# Worked Example: Refining a Nanobody Against a Toxin-Binding Domain

The target is the antitoxin Xre/MbcA/ParS-like toxin-binding domain-containing protein from Pseudomonadota.

Target sequence: MNTTSAVELQTLATLPFESARTEAGDLLGGAKLLKRMPSSRAEVHAAIVHGIPYSALFFLTDRITILSEVDVANVIGISARTLRRQKDEPKKSMPTDLASKTWLFAETLAKAAEVFGGKAEAERWMSEHAMGLDGARPIDLLRTLQGAELVNEFLGRLEYGVYN

Starting nanobody, numbered sequentially along the chain: DVQLVESGGGLVHPGGSLRLSCAASGRTSIIRAMGWFRQAPGKDREFVAAIILLANLTYYADSVQGRFTISRDNDKNSVYLQMNSLKPEDTAVYYCAAALGVRGARDESYYNYWGRGTQVTVSS

Modelled complex:
């Protein structure tokens, strides 16, 4: 009899979007740019406080292919002009507010990519008006913490349909 | 408990257009995604297009991208496939399908309900 292994059982019992934190770290350049991958909310908090470099932000933004530069800049709270100027100092740490918004965006993008089957699909969804969000574009909602909560709740409802 | 009925198939010349319709009835509130699949003679059934209803997000097979458009009715009980620039290789039976979840929208194994199919023939 083939019993499901402990590793397989842990995989099957994964919590909603558990992998999104790791995927957000990957979107920000992984361990190379973050020094170590945060695996909990406490570790993300510590990473932000200790300083996440601008090079992690550039890694993310350079790989955005569908969302506009302006829309991304509005979400993370930095002008597109300032973002381009900061490329001269890639090892400098982001202010904690900017790092927090950057992490929230990366994590939301990772969650959407998991739900919709890819980063490109997630970006496209974020840029278009969503019926399930009262016609708002997800990228516009992400400009505030309250809007980000709406987006994340919506992704949860799509993923686990029955719970809604 | 969910029933799907396709219509709009027929014979058309290369370069022509057809619009397929799929009407859902029964317990339609449980449907999260709807899709179109097709099966040509002697071939496996293949993905064509899908829409995640609440997200209004669409997916297309590479072979139909830019030529086919999936859309939905305002009342959310019908989906459509507008097929433009039709080619002989588009000849197939087209099936409407509905899924209770959103993952695997391109994968027929994730679809719970299926219509009977409608024939599309593209021939000179």
């Amino acid at each position: 009899m083939n019993t499901t292994s402990a590793v397989e059982l842990q995989t099957l019992a994964t919590l909603p979007f558990e992998s999104a934190r790791t995927e957000a770290g990957d979107l920000l350049g992984g361990a190379k740019l973050l020094k170590r991958m945060p695996s909990s909310r406490a570790e993300v908090h510590a990473a932000i406080v200790h300083g996440i470099p601008y090079s992690a932000l550039f890694f993310l933004t350079d790989r955005i292919t569908i969302l506009s530069e302006v829309d991304v800049a509005n979400v993370i709270g930095i002008s597109a002009r300032t973002l381009r100027r900061q490329k001269d100092e890639p090892k400098k740490s982001m202010p904690t507010d900017l790092a927090s918004k950057t992490w929230l965006f990366a994590e939301t993008l990772a969650k959407a990519a998991e739900v919709f089957g890819g980063k490109a699909e997630a970006e496209r969804w974020m840029s278009e008006h969503a019926m399930g969000l009262d016609g708002a574009r997800p990228i516009d909602l992400l400009r505030t913490l309250q809007g980000a909560e709406l987006v994340n709740e919506f992704l949860g409802r799509l993923e686990y349909g029955v719970y809604n | 408990d969910v029933q799907l009925v396709e219509s709009g198939g027929g014979l058309v010349h290369p370069g022509g257009s057809l619009r397929l319709s799929c009407a859902a009835s029964g317990r339609t509130s449980i449907i999260r995604a709807m899709g179109w699949f097709r099966q040509a003679p002697g071939k496996d059934r293949e993905f064509v297009a899908a829409i995640i209803l609440l997200a209004n997000l669409t997916y297309y097979a590479d072979s139909v991208q830019g030529r086919f458009t999936i859309s939905r009715d305002n009342d959310k009980n019908s989906v459509y496939l507008q097929m433009n620039s039709l080619k002989p290789e588009d000849t197939a039976v087209y099936y409407c399908a509905a899924a209770l979840g959103v993952r695997g929208a391109r994968d027929e194994s994730y679809y719970n309900y299926w219509g009977r199919g409608t024939q599309v023939t593209v021939s000179s």

The structures and the binding effects described here are plausible, but all of them are computed and none has been measured.

## Round 1: Arg32→Lys

Arg32 lies in CDR1 of the binder. Its side chain hydrogen-bonds to the backbone of the target's Gly161 and packs against that same residue. The replacement is lysine, which keeps the positive charge on a slimmer side chain.

Status of Arg32→Lys: predicted affinity improved over the parent. Lys32 becomes part of the new parent. In the model, its side chain hydrogen-bonds to the backbone of both Leu158 and Gly161 on the target and packs on the target's Tyr163. The added hydrogen bond may account for the gain.

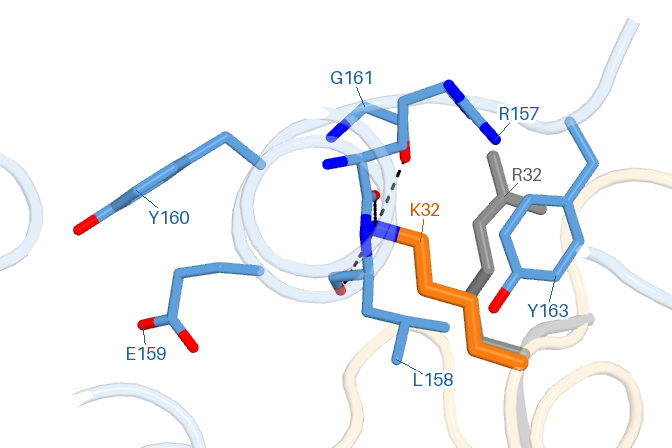
Arg32→Lys near the target's Arg157, Leu158, Glu159, Tyr160, Gly161 and Tyr163, with the old side chain in gray, the new one in orange and the target's residues in blue. Only one of the repeated predictions is pictured each time, with dashes for its possible hydrogen bonds; the discussion ignores those that don't recur across predictions.

## Round 2: Leu57→Phe with Val102→Pro

Two replacements arrive together. Leu57, in CDR2, packs on the target's Phe116, Arg124 and Trp125. Val102, in CDR3, packs on the target's Leu158.

The form of the binder with both replacements is predicted to grip the target more tightly, and both are carried forward. Phe57 keeps its predecessor's contacts and adds the target's Glu121, while Pro102 reaches Val115 and Glu159 as well as Leu158. The binder's Leu54 and Ala55 now also pack on Leu158. There are losses too: Lys32 gives up its hydrogen bond to the backbone of Leu158, and Leu54 its backbone hydrogen bonds with the target's Met131 and Gly132. Broader nonpolar packing probably outweighs these losses, but the pair cannot show which replacement matters more.

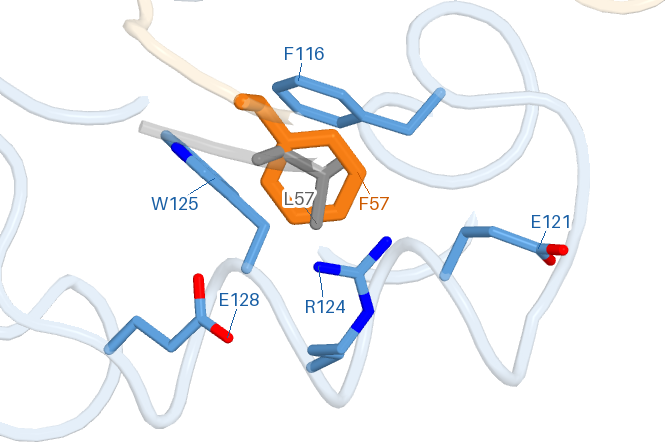
Leu57→Phe beside the target's Phe116, Glu121, Arg124, Trp125 and Glu128.

## Round 3: Ala55→Tyr

Ala55 sits in CDR2, its small side chain packed against the target's Phe116, Phe154 and Leu158. Tyrosine puts a large aromatic ring in its place.

Should Ala55→Tyr be adopted, the target is predicted to be held far more weakly, so the parent stands. The model settles on no reliable placement for this variant, and no new contacts can be read from it. A likely reason is size: a spot that suits a methyl group may have no room for a ring.

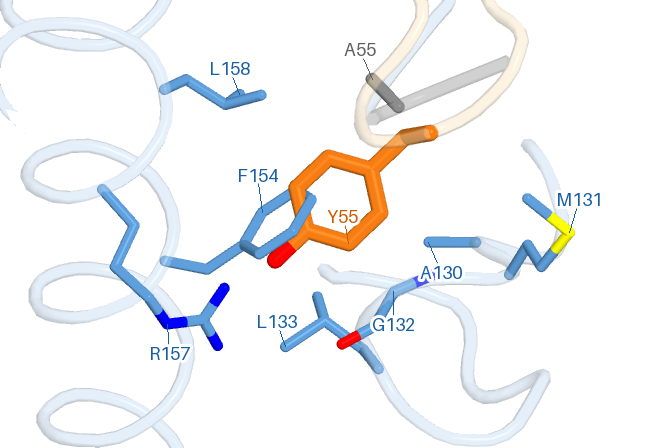
Ala55→Tyr, with the variant laid onto the parent's pose, near the target's Ala130, Met131, Gly132, Leu133, Phe154, Arg157 and Leu158.

## Round 4: Leu53→Arg

Leu53, also in CDR2, only grazes the target's Met131. Arginine replaces this nonpolar side chain with a longer, positively charged one.

As a result of Leu53→Arg, predicted affinity decreases sharply, and the parent is kept. Again the modelled complex is too uncertain to yield contacts. The light touch of Leu53 does not explain so large a loss, though a charge may be poorly tolerated here.

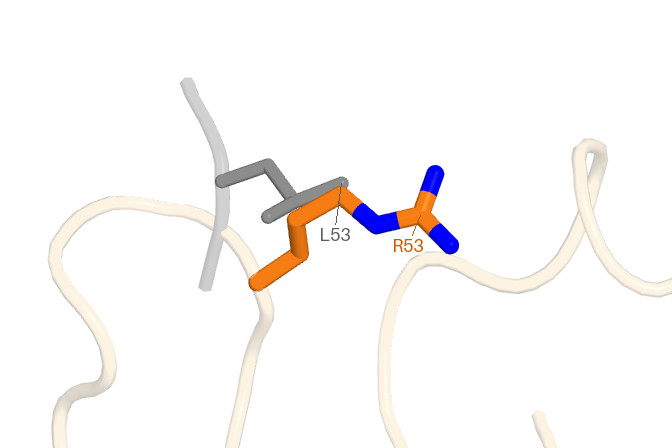
Leu53→Arg, with no target residue close enough to be drawn.

## Round 5: Ala55→Gly

Position 55 returns, this time with a smaller residue. Glycine removes the methyl group that Ala55 packs on the target's Phe116, Phe154 and Leu158.

Were the binder to take on Ala55→Gly, the predicted result would be a large loss of binding. The parent is unchanged. No dependable pose emerges, so the new contacts are unknown. Losing the methyl group's nonpolar packing is a plausible cause.

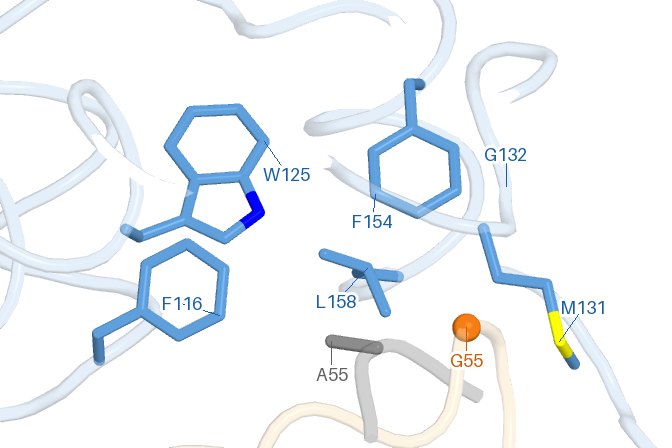
Ala55→Gly near the target's Phe116, Trp125, Met131, Gly132, Phe154 and Leu158.

## Round 6: Ala55→Gly with Tyr59→Arg

The glycine replacement is now paired with a second one in CDR2. Tyr59 packs on the target's Phe116, and its side chain hydrogen-bonds to that residue's backbone. Arginine exchanges the aromatic ring for a flexible, charged chain.

Status of Ala55→Gly with Tyr59→Arg: predicted affinity greatly diminished versus the parent, which stays in place. The model gives no trustworthy pose. Since Ala55→Gly is already predicted to be very damaging alone, this round cannot say what Arg59 contributes.

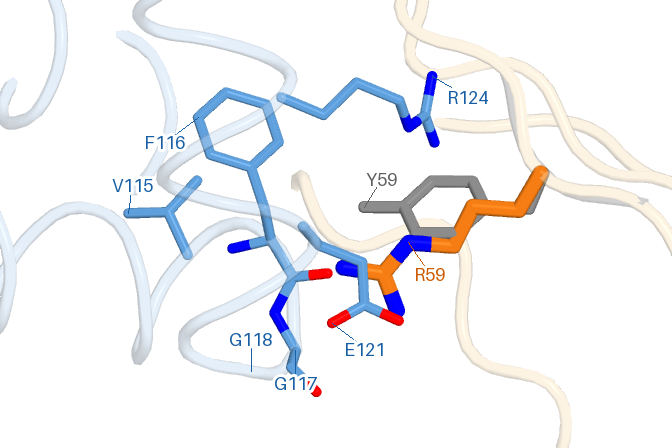
Tyr59→Arg, with the variant laid onto the parent's pose, near the target's Val115, Phe116, Gly117, Gly118, Glu121 and Arg124.

## Round 7: Phe57→Met

Phe57 packs on the target's Phe116, Glu121, Arg124 and Trp125. Methionine is also nonpolar, but it is flexible and has no ring.

The Phe57→Met form of the binder is predicted to grip the target less tightly, and phenylalanine stays. Met57 touches the very same target residues, so the list of contacts does not explain the drop. The loss of an aromatic ring beside Phe116 and Trp125 may do so.

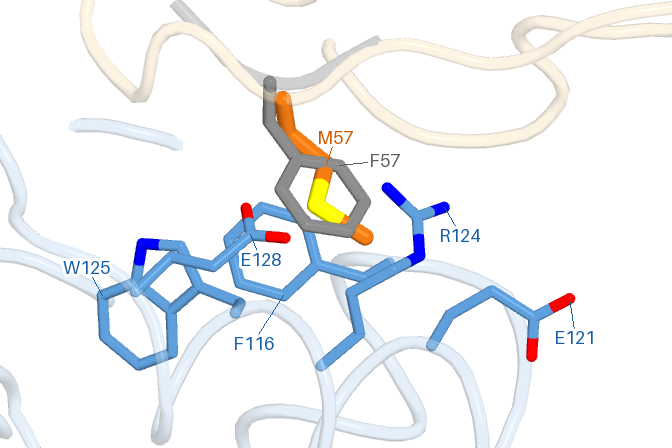
Phe57→Met beside the target's Phe116, Glu121, Arg124, Trp125 and Glu128.

## Round 8: Leu53→Gln

Leu53, which just brushes the target's Met131, is replaced by glutamine, a polar but uncharged residue.

Should Leu53→Gln be adopted, the target is predicted to be held more weakly, and the parent remains. Gln53 does find a partner, packing on the target's Tyr163, yet this does not rescue the design. As with arginine, a polar group seems to suit this position less well than leucine, though the contacts do not show why.

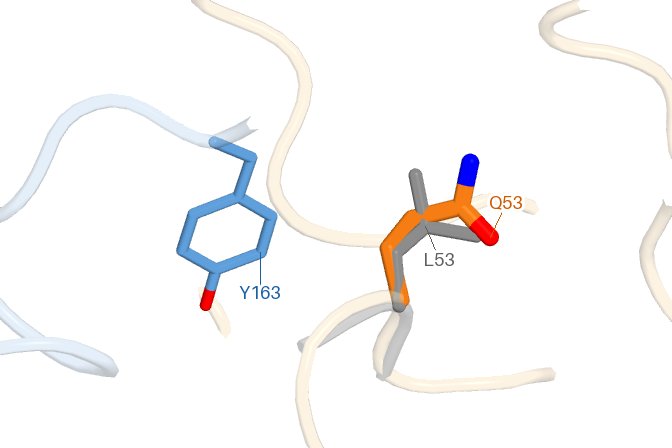
Leu53→Gln, with the parent binder laid onto the variant's pose, near the target's Tyr163.

## Round 9: Tyr110→Lys

Tyr110 belongs to CDR3 but makes no lasting contact with the target. Lysine replaces its aromatic ring with a positively charged chain.

As a result of Tyr110→Lys, predicted affinity increases, and Lys110 joins the parent. The new side chain makes no steady contact with the target either, so the interface offers no explanation for the gain.

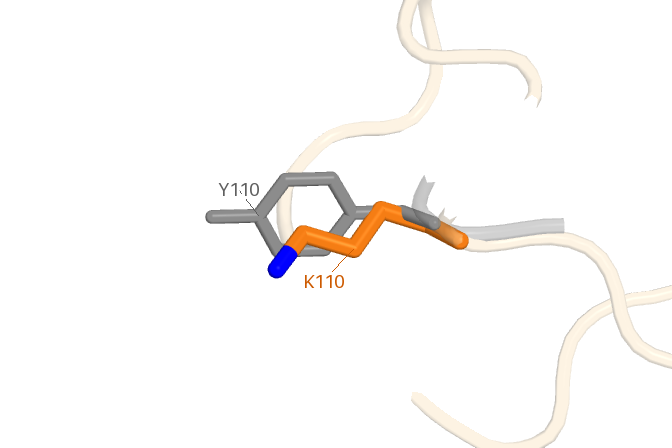
Tyr110→Lys, with no target residue close enough to be drawn.

## Round 10: Phe57→Lys with Tyr59→Leu

Both replacements fall in CDR2. Phe57 packs on the target's Phe116, Glu121, Arg124 and Trp125. Tyr59 packs on Phe116 and hydrogen-bonds to its backbone through its side chain.

Were the binder to take on both replacements, the predicted result would be a large loss of binding, so neither is kept. The modelled pose is too unsure to supply contacts. Lysine brings a charge to a largely aromatic site that already holds the target's Arg124, and leucine has no side-chain group to hydrogen-bond. Either change could contribute, and the round does not separate them.

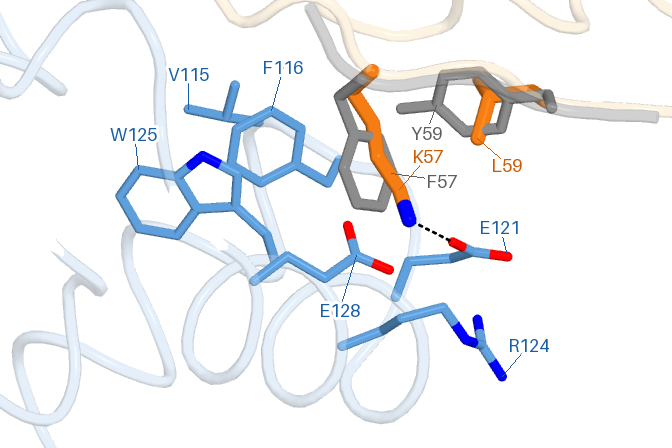
Phe57→Lys and Tyr59→Leu near the target's Val115, Phe116, Glu121, Arg124, Trp125 and Glu128.

## Round 11: Pro102→Asp

In CDR3, Pro102 packs on the target's Val115, Leu158 and Glu159. Aspartate is of modest size too, but negatively charged.

Status of Pro102→Asp: predicted affinity greatly diminished versus the parent, which is retained. Asp102 packs only on the target's Leu158. Its charge is probably unwelcome beside nonpolar residues and the like-charged Glu159.

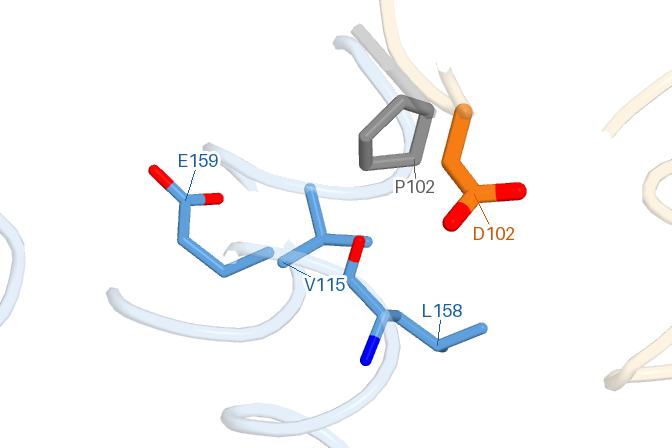
Pro102→Asp near the target's Val115, Leu158 and Glu159.

## Round 12: Pro102→Glu

Glutamate carries the same charge as aspartate on a longer chain. It replaces the same proline, with its packing on the target's Val115, Leu158 and Glu159.

The Pro102→Glu form of the binder is predicted to grip the target far less tightly, and Pro102 stays. Glu102 also keeps only the contact with Leu158, and the whole binder shifts on the target. The extra length does not help, which is consistent with negative charge being the problem.

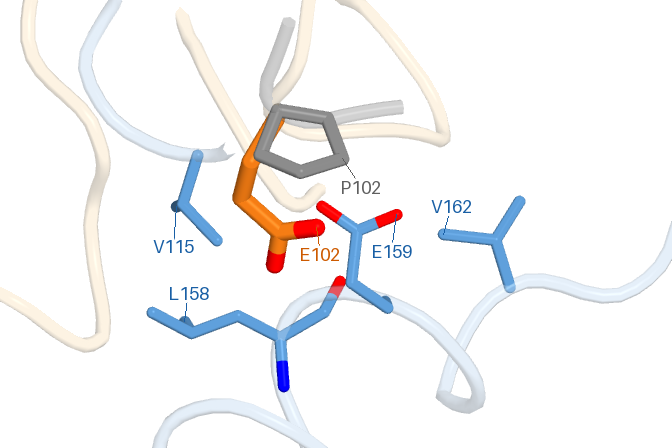
Pro102→Glu near the target's Val115, Leu158, Glu159 and Val162.

## Round 13: Pro102→Leu

Leucine tests the same position without a charge. Like Pro102, which packs on the target's Val115, Leu158 and Glu159, it is nonpolar.

Should Pro102→Leu be adopted, the target is predicted to be held more weakly, though the drop is smaller than with either acid. The parent stands. Leu102 packs on Leu158 alone, while the neighboring Arg103 of the binder gains a side-chain hydrogen bond to the backbone of the target's Glu114. The lost packing on Val115 and Glu159 may explain the decline.

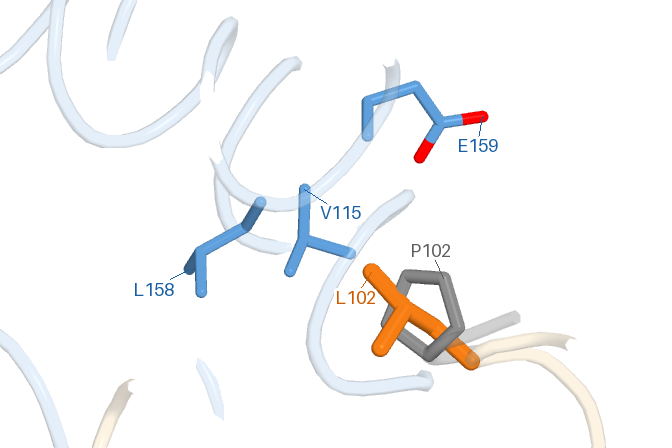
Pro102→Leu near the target's Val115, Leu158 and Glu159.

## Round 14: Ser29→Glu with Ile31→Phe

Both positions are in CDR1. Ser29 forms a backbone-to-backbone hydrogen bond with the target's Tyr163, while Ile31 has no steady contact with the target.

As a result of the two replacements, predicted affinity holds at about the parent's level, and they are not carried forward. Glu29 keeps the backbone hydrogen bond, and Phe31 lightly touches Tyr163. Elsewhere, the binder's Asn56 loses its packing on the target's Met131. The bond at position 29 does not involve the side chain, which may be why the exchange is tolerated.

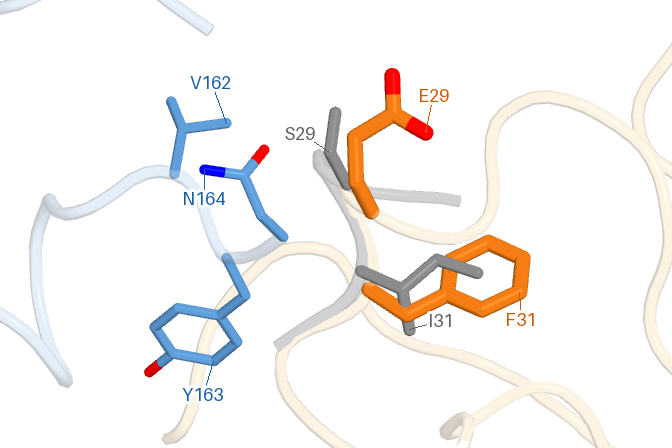
Ser29→Glu and Ile31→Phe near the target's Val162, Tyr163 and Asn164.

## Round 15: Ile31→Thr with Ile52→Phe

Ile31, in CDR1, makes no steady contact with the target. Ile52, in CDR2, packs on the target's Phe116.

Were the binder to take on both replacements, the predicted result would be a large loss of binding, and the parent is kept. Thr31 still makes no steady contact. Phe52 packs on the target's Val115 and Leu158 as well as Phe116, and the binder's Tyr59 and Arg106 both engage Glu121, Arg106 through a salt bridge. Meanwhile Ala55 loses Phe154, and Pro102 loses Val115 and Leu158. The bulkier ring may be crowding out its neighbors, but the two replacements are not tested apart.

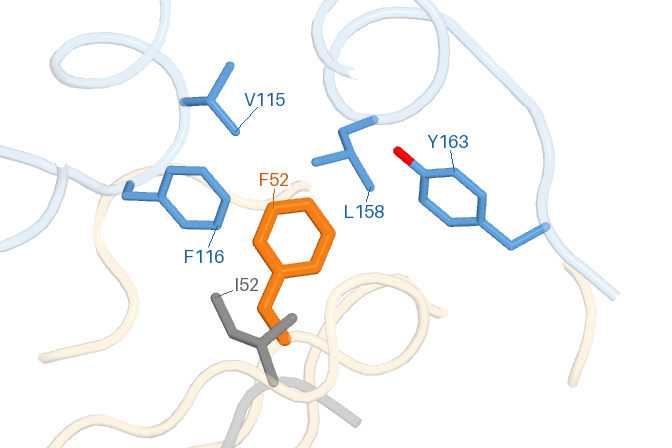
Ile52→Phe near the target's Val115, Phe116, Leu158 and Tyr163.

## Round 16: Lys32→Arg

This replacement restores the starting residue in CDR1. Lys32 now packs on the target's Leu158, and its side chain hydrogen-bonds to the backbone of Gly161.

Status of Lys32→Arg: predicted affinity retained from the parent, to within a small margin, and lysine stays. Arg32 packs on the target's Gly161. The shared positive charge may be why the two residues are nearly interchangeable here.

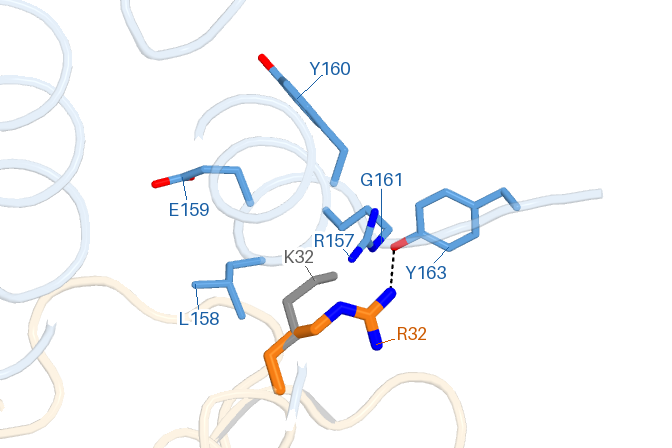
Lys32→Arg near the target's Arg157, Leu158, Glu159, Tyr160, Gly161 and Tyr163.

## The Overall Best Design

The best design is the parent formed in round 9, which differs from the start by Arg32→Lys, Leu57→Phe, Val102→Pro and Tyr110→Lys. It is predicted to bind far better than the starting nanobody.

Final nanobody sequence: DVQLVESGGGLVHPGGSLRLSCAASGRTSIIKAMGWFRQAPGKDREFVAAIILLANFTYYADSVQGRFTISRDNDKNSVYLQMNSLKPEDTAVYYCAAALGPRGARDESKYNYWGRGTQVTVSS

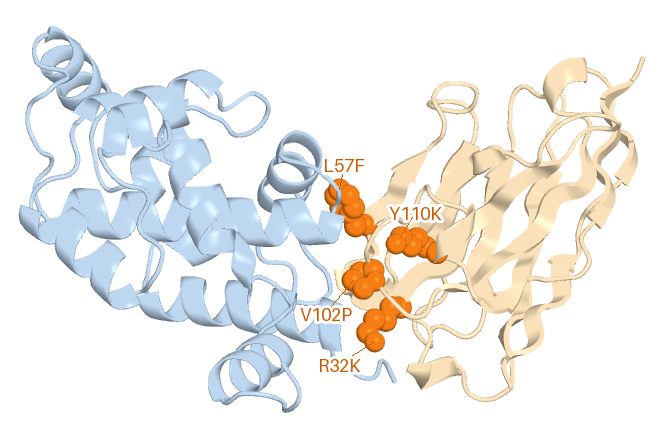
The whole final complex, with the target in pale blue, the binder in pale orange and the side chains that differ from the start as orange spheres.

## What This Target Wants from a Binder

The predictions favor a nonpolar CDR2 set against the target's Phe116, Trp125, Phe154 and Leu158. Position 55 wants alanine, since both glycine and tyrosine are predicted to be far worse. Position 57 favors phenylalanine over methionine, and lysine looks unpromising there, though it was tried only alongside a change at Tyr59. Leucine is preferred at position 53 over glutamine and, more strongly, arginine. Ile52 and Tyr59 are best left alone for now: their replacements did badly, but only in combination with others.

In CDR3, position 102 wants compact, nonpolar proline. Leucine is predicted to be worse, and acidic residues much worse. Next to it, Arg103 forms salt bridges with the target's Glu114 and Glu159. It was never varied, but its positive charge suits those partners.

In CDR1, position 32 accepts either lysine or arginine, while position 29 contributes through its backbone. Lys110 is favored over tyrosine for reasons the contacts do not reveal. Above all, the predictions advise against negative charge at position 102, changes of size at position 55 and polar side chains at position 53.